Interviewer: What surface of the target does this nanobody cover?

Designer: A largely helical face of a tetratricopeptide repeat protein from the Terrabacteria group, where asparagines and a few charged side chains lie among hydrophobic ones.

Interviewer: The target sequence is: LAVLNLNKAMNLAEQLSVPRLSINPLINIGLVFLDNRQFDIARMYFLNAKKIVGDKPSKNLAIINNNLGIIAYEKKQLQDAVAIYKENEIIAKAV

The starting nanobody is: QVQLQESGGGLVQAGGSLRLSCAKSGRTDSIYYMGWFRQAPGKEREFVAAISLLTGRTNYADSVKGRFTILRDKGMNTAYLQMNSLEPEDTAVYYCAALRGYSYFPELYEFWGQGTQVTVSS

In silico complex, binder last:
Amino acid sequence: LAVLNLNKAMNLAEQLSVPRLSINPLINIGLVFLDNRQFDIARMYFLNAKKIVGDKPSKNLAIINNNLGIIAYEKKQLQDAVAIYKENEIIAKAV
Amino acid sequence: QVQLQESGGGLVQAGGSLRLSCAKSGRTDSIYYMGWFRQAPGKEREFVAAISLLTGRTNYADSVKGRFTILRDKGMNTAYLQMNSLEPEDTAVYYCAALRGYSYFPELYEFWGQGTQVTVSS
């Protein structure tokens, strides 16, 4: 049910062609799939959110990277997870 | 602006139970996990448990698994930490925190409560 409502929000954002309205729904949908242990799908939503949010340090970027790190860890990609967490430490201190 | 308020701390004998509450207020369109950290005197703040306010997915520190249960209400505004089989080593200030996701690292948490003291006597 929650995923259905978030998918509706994502579809509306695409229909309106306002990508920045999609950042919060993308994070939310990613969290739902992460909670269901659907890591590849969750990662896709977090990466799409990251593309929209950009490289400038921000709370959203720190949150997205944290969740990407969780996914890498759960997938046993420990070098990738460490790299993400190290990058995110710098971002979190800047914000 | 999210604001967090803890309650439910106190003094309890070893083997006893306490339930902490954390109420989230303020406007948000984000999905949050609510988490608990604790800090004993002379120690760093350590992760205890977290729960997604939307889905109910939980994460626990190994030191509390089987003894503590984190719960949420359907209003997506309150988390509870049910602490059973308390030991003197559980004595600490317990802090509620919020993040869009979870982390063992307190530095990532966006919002914090002021803390509530839990004291477990032998």

How should we read the results?

Designer: Every structure and outcome here is computed, and none is measured. Numbering runs sequentially along each chain, with no antibody scheme. Each round mutates the current lead, the best design so far.

Interviewer: Would R100E, G101D, Y102F and E110D, all in CDR3, improve the starting binder?

Designer: Probably not; it looks far worse. The binder's Arg100 originally hydrogen-bonds to the target's Asn60 and, like Glu110, rests against target Ile63, while binder Tyr102 lies against target Ile70. The variant has no reliable placement, and the blame cannot be divided among its mutations.

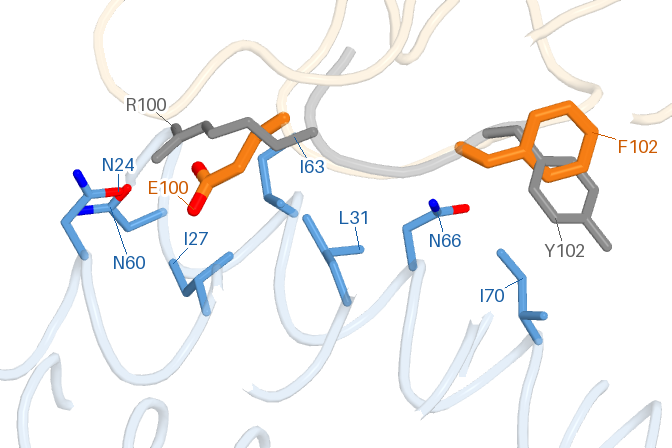
R100E and Y102F overlaid on the earlier pose near target Asn60, Ile63 and Ile70, with old side chains gray, new ones orange and target residues blue. Here and below, any dashes link polar atoms that lie close in one sampled model; a bond that most other predictions lack is treated as absent in the text.

Interviewer: How would Y33W, in CDR1, change engagement with the target?

Designer: It is predicted to weaken it. Tyr33 hydrogen-bonds to target Asp35, and with tryptophan the binding position becomes uncertain. The larger ring, which lacks the hydroxyl, may be unable to reproduce that bond.

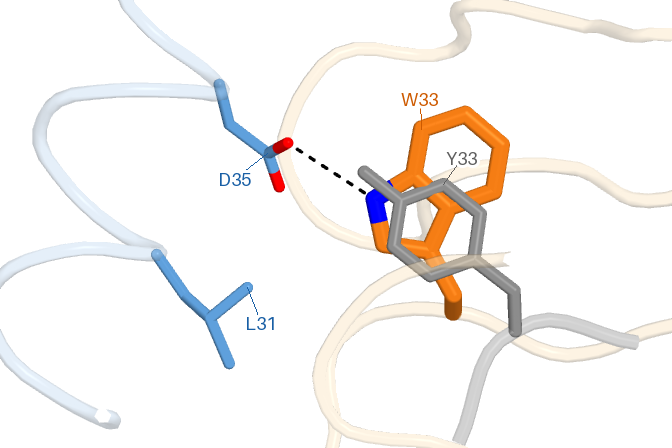
Y33W beside target Leu31 and Asp35.

Interviewer: Were the binder to carry D29S, Y33G, L99V and R100M, how would it fare?

Designer: Likely far worse than the current lead. Side chains that hydrogen-bond to target Asn24, Asp35 and Asn60 are replaced together, and binder Leu99, which meets target Ile63, is shortened. No dependable complex emerges to show which loss matters most.

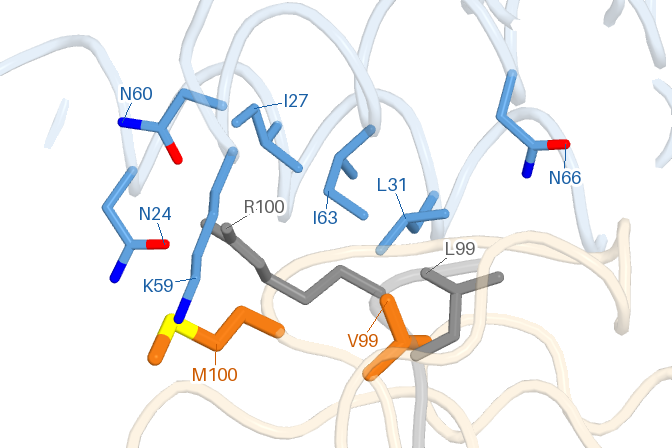
R100M and L99V overlaid on the earlier pose, near target Asn24, Asn60 and Ile63.

Interviewer: Would T55R, in CDR2, make the binder better?

Designer: Probably, yes, and it becomes the current lead. Thr55 hydrogen-bonds to target Asp35; arginine gives up that bond but still lies against the residue, and binder Leu54 gains contact with target Val32. A positive charge near the aspartate may help, although no salt bridge is evident.

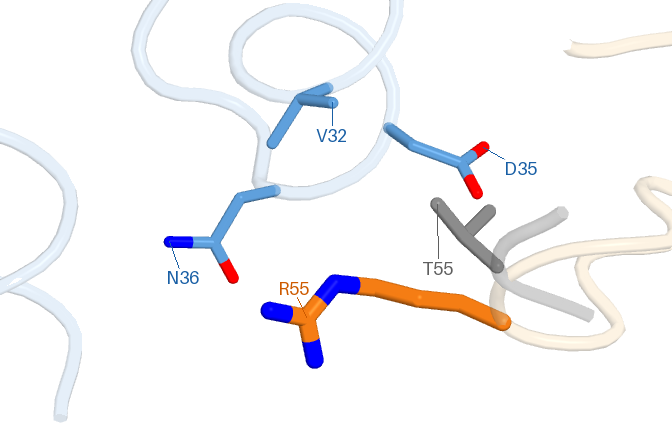
T55R with target Val32, Asp35 and Asn36.

Interviewer: What would G101S and Y102N do to engagement?

Designer: They are expected to weaken it greatly. In CDR3, Gly101 grazes target Leu31 and Asn67, while Tyr102 covers target Ile70 and makes a backbone hydrogen bond with Asn66. The new contacts are uncertain. Serine may crowd the loop, or asparagine may cover the isoleucine poorly.

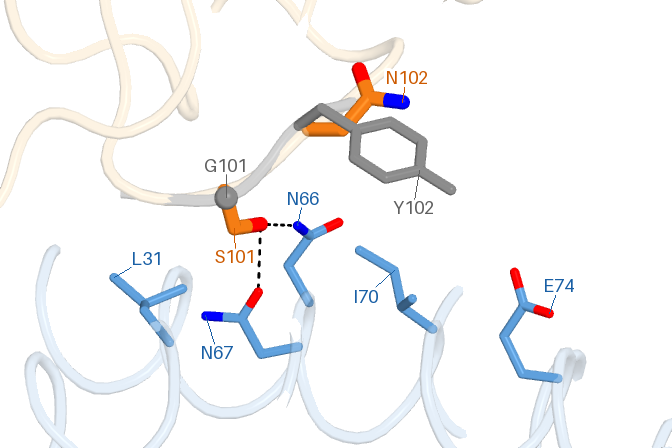
Y102N and G101S near target Leu31, Asn66, Asn67 and Ile70.

Interviewer: How would a binder with L108I and Y109F compare with the current lead?

Designer: Likely much worse. Leu108 in CDR3 nestles against target Ala62, Asn66 and Ala92, whereas binder Tyr109 only brushes target Lys59. Shifting a branch and removing a hydroxyl seem mild, yet the variant cannot be placed with confidence.

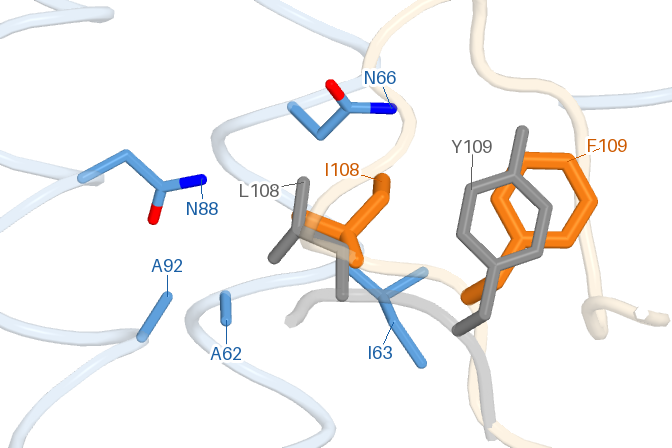
L108I and Y109F overlaid on the earlier pose, with target Ala62, Asn66 and Ala92.

Interviewer: Would S30G, R55T, F105S and L108F be an improvement?

Designer: Probably not; the result looks far worse, with no clear docking position. It undoes the favorable Arg55 and puts a bulky ring where Leu108 fits against the target. The binder's Ser30 and Phe105 have little or no contact to lose, but their mutations could still contribute.

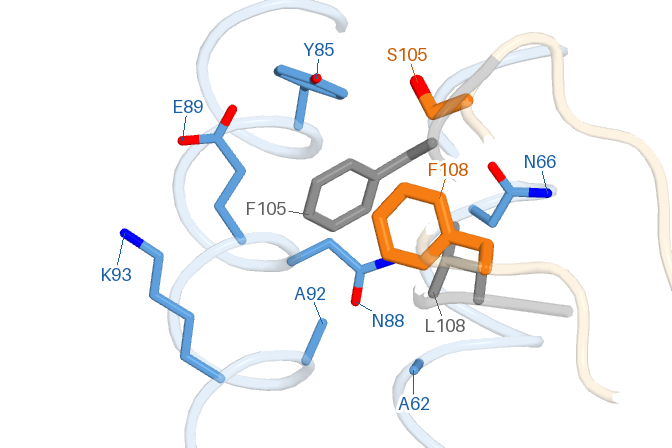
L108F and F105S near target Ala62, Asn66 and Ala92.

Interviewer: How would L54I affect engagement?

Designer: It weakens the predicted engagement. Leu54 in CDR2 leans on target Val32, while isoleucine keeps no consistent contact. Both are hydrophobic, so the difference probably lies in shape, with isoleucine branching closer to the backbone.

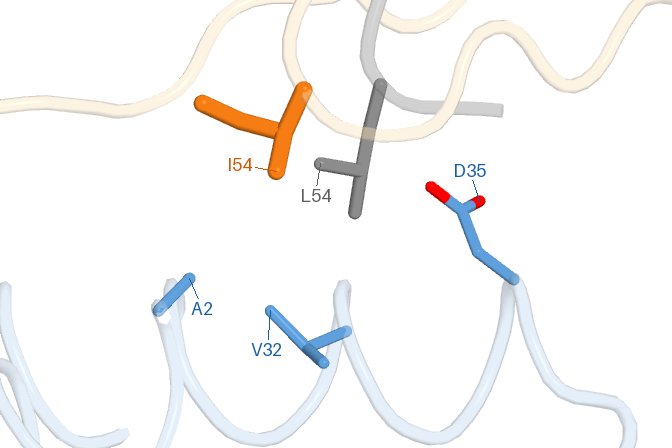
L54I with target Ala2, Val32 and Asp35.

Interviewer: Were the binder to carry R100L alone, how would it do?

Designer: Likely far worse than the current lead. There, Arg100 hydrogen-bonds to target Asn24 and Asn60, lies along Ile63 and has a backbone bond with Asn67. With leucine, the arrangement is unresolved. I infer that hydrophobic contact cannot replace arginine's long reach and polar tip.

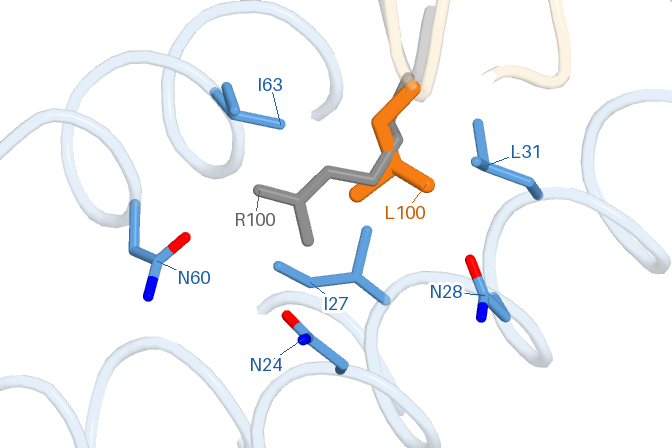
R100L among target Asn24, Asn60 and Ile63.

Interviewer: Would R57Q, R100I, F105H and E110F help?

Designer: Probably not; they look much worse. The binder loses Arg100's hydrogen-bonding tip, while Glu110 beside target Ile63 and Arg57 beside target Asp35 and Arg37 also change. No trustworthy placement remains. Losing Arg100 could be enough, judging by R100L, but this round does not isolate it.

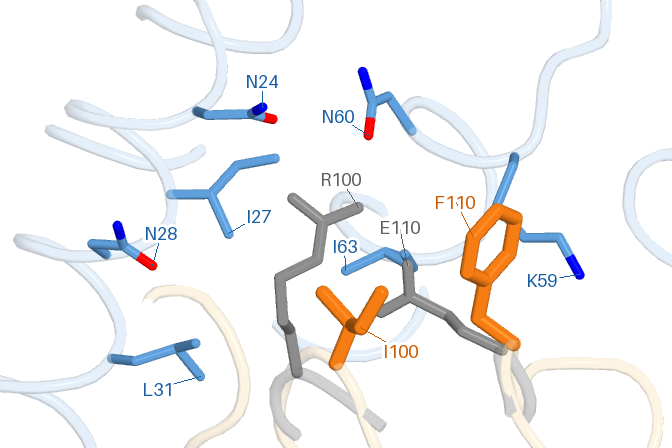
R100I and E110F overlaid on the earlier pose, near target Asn24, Lys59, Asn60 and Ile63.

Interviewer: How would E110L by itself change engagement?

Designer: It is predicted to weaken it sharply. Glu110 in CDR3 sits against target Ile63, which might seem to suit leucine, yet the variant finds no convincing position. That contact does not explain the result, though the negative charge may matter near target Lys59.

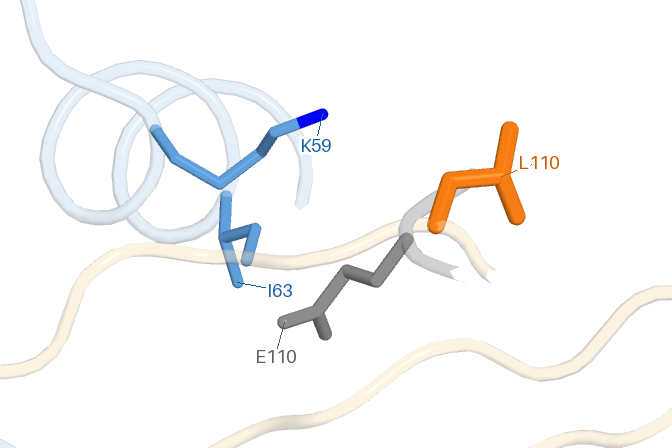
E110L overlaid on the earlier pose, beside target Lys59 and Ile63.

Interviewer: With R55T, R100W, F105P and L108F, how would the binder fare?

Designer: Likely far worse than the current lead. Rings replace Arg100 and Leu108, which meet the target around Ile63 and Asn66. Binder Arg55 is also reverted, and proline constrains CDR3. Any of these could hurt, and the new contacts are too uncertain to decide among them.

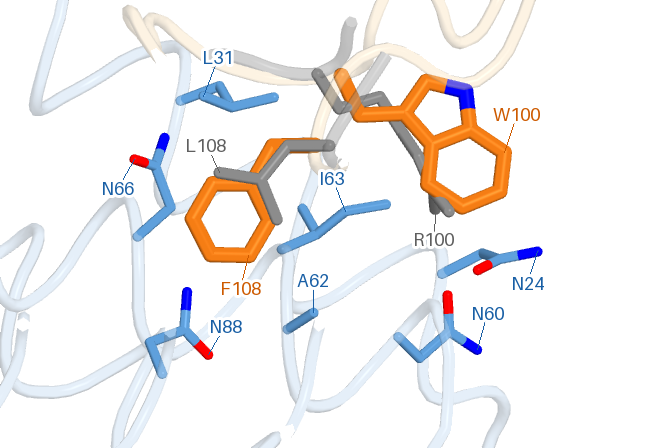
R100W and L108F overlaid on the earlier pose, with target Asn60, Ala62, Ile63 and Asn66.

Interviewer: Would L54H make a better binder?

Designer: Probably not; it looks worse. Histidine only skims target Val32 and Asp35, where leucine sits snugly against the valine. Together with L54I, this suggests that the position favors leucine's shape and perhaps its nonpolar character too.

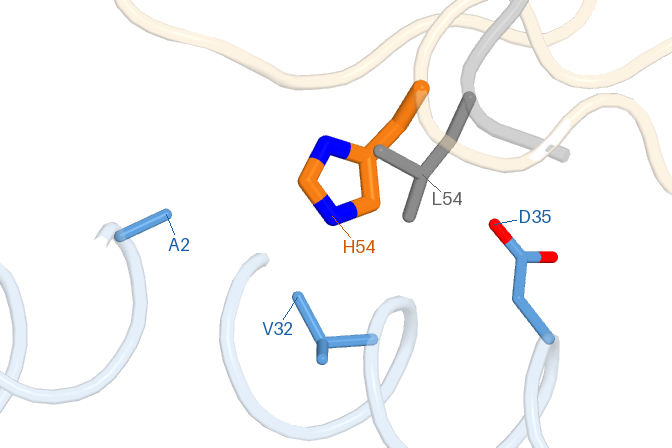
L54H near target Ala2, Val32 and Asp35.

Interviewer: What would R57K, also in CDR2, do to engagement?

Designer: It is expected to weaken it. Arg57 touches target Asp35 and Arg37, despite sharing the latter's charge. Lysine keeps only the Asp35 contact, so it may give up useful packing while still bringing a positive charge to the area.

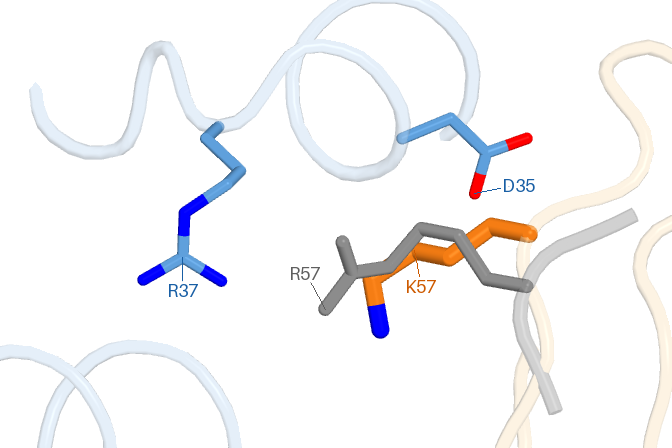
R57K beside target Asp35 and Arg37.

Interviewer: Suppose the binder carries S30Q, R55I, L99V and E110R. How does it compare?

Designer: Likely much worse than the current lead. The mutations remove Arg55 from beside target Asp35 and alter Leu99 and Glu110, which both meet target Ile63. The charge reversal near target Lys59 is a plausible cost, but the binding geometry is unclear and no mutation is isolated.

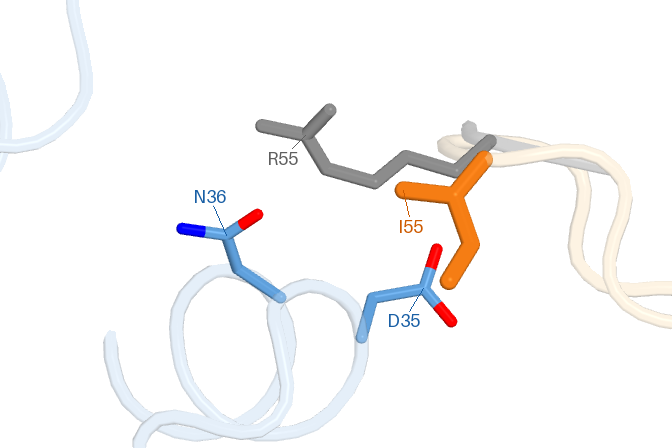
R55I overlaid on the earlier pose, next to target Asp35 and Asn36.

Interviewer: Would R57T with F105N improve the binder?

Designer: Probably, yes, and both join Arg55 in the current lead. Thr57 hydrogen-bonds to target Asp35, and the positive charge beside target Arg37 is gone. In CDR3, Asn105 lightly meets target Glu89 and Ala92, where phenylalanine has no lasting contact. The new bond is an appealing explanation, but either mutation could be responsible.

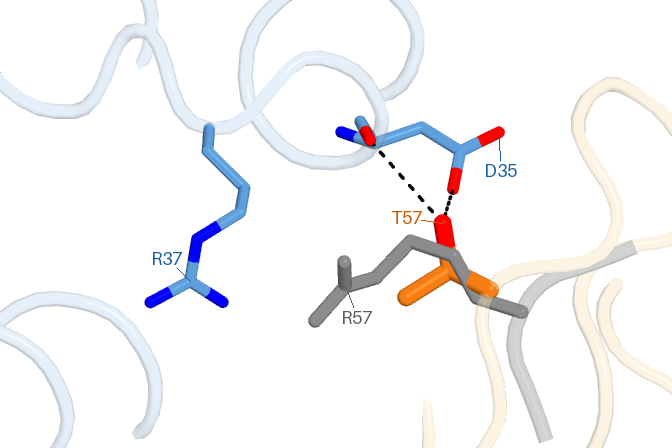
R57T beside target Asp35 and Arg37.

Interviewer: How would E107P alter engagement?

Designer: It greatly weakens the modelled engagement. Glu107 in CDR3 makes only glancing contact with target Lys59, Ala92 and Lys93, which hardly explains why the variant has no settled position. Proline may distort the loop, or an attraction to those lysines may be lost.

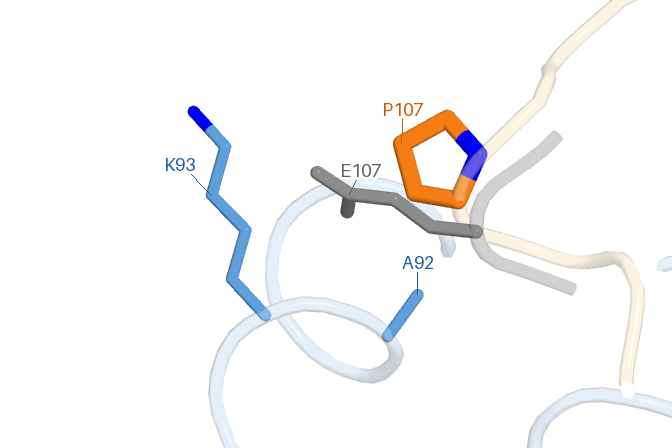
E107P near target Ala92 and Lys93.

Interviewer: Were the binder to carry I31Y, S52T, G56H and T57A, how would it fare?

Designer: Likely better than the current lead, so all four are kept. In CDR1, Tyr31 retains the backbone bond and packing with target Asn28, and trades contact with target Leu31 for Val32. In CDR2, Thr52 keeps serine's hydrogen bond to target Asp35 and adds packing. His56 bonds to that aspartate where glycine has no regular contact, and the backbones of binder Leu53 and Leu54 join in.

There are losses too. Ala57 and Tyr33 no longer bond to target Asp35, with the tyrosine now resting on target Leu31. Binder Arg55 also leaves the aspartate, and Leu54 leaves target Val32. The rearranged grip seems to outweigh these losses, though no single mutation can take the credit.

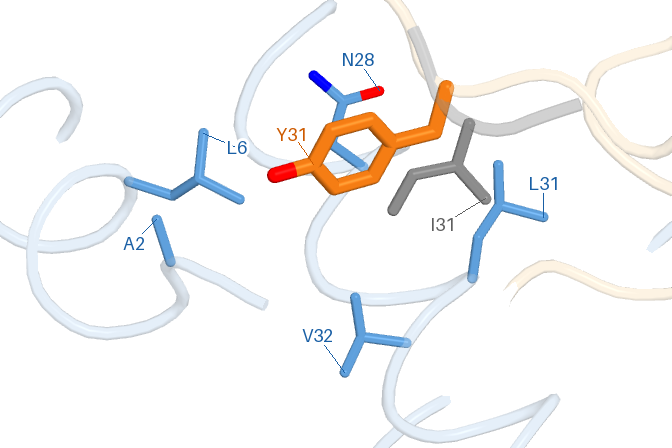
I31Y among target Asn28, Leu31 and Val32.

Interviewer: Which design comes out best overall?

Designer: The one carrying I31Y, S52T, T55R, G56H, R57A and F105N relative to the start. It is predicted to be far better than the starting nanobody, with moderate confidence in its interface.

Its sequence is: QVQLQESGGGLVQAGGSLRLSCAKSGRTDSYYYMGWFRQAPGKEREFVAAITLLRHATNYADSVKGRFTILRDKGMNTAYLQMNSLEPEDTAVYYCAALRGYSYNPELYEFWGQGTQVTVSS

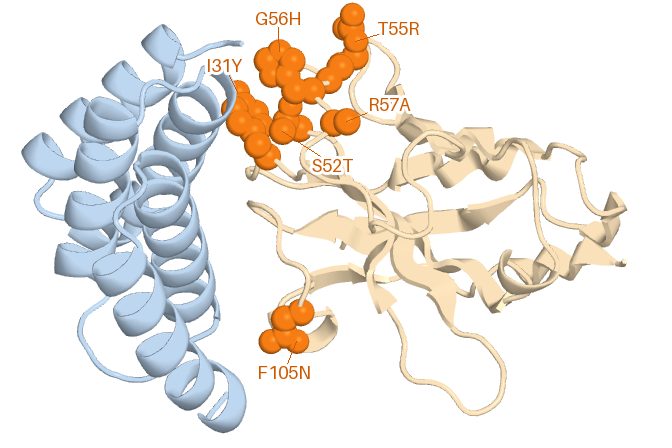
The whole final complex, with the target pale blue, the binder pale orange and side chains that differ from the start as orange spheres.

Interviewer: So what does this target want from a binder?

Designer: The predictions favor surrounding target Asp35 with hydrogen-bond donors, here the binder's Thr52, His56 and the backbone of Leu53 and Leu54. Binder position 54 prefers leucine to isoleucine or histidine, and 55 prefers arginine to threonine, though both comparisons precede the CDR2 rearrangement. Small, neutral residues at 57 appear in improved designs, always alongside other mutations. In CDR1, Asp29 bonds to target Asn24, while the rings of Tyr31 and Tyr33 cover target Val32 and Leu31.

In CDR3, they favor Arg100 reaching target Asn24 and Asn60, with Leu99 and Glu110 joining it around target Ile63. Binder Tyr102 supplies an aromatic cover for target Ile70, and Leu108 an aliphatic contact with target Asn66.

Interviewer: And what should a binder avoid?

Designer: The clearest predicted penalties are for leucine at binder positions 100 or 110 and proline at 107, with smaller ones for tryptophan at 33 and lysine at 57. Evidence against changing 99, 101, 102, 108 and 109 comes only from combined mutations. Overall, the predictions favor preserving CDR3's charged and packed contacts while refining CDR1 and CDR2 around the target helix that carries Asp35.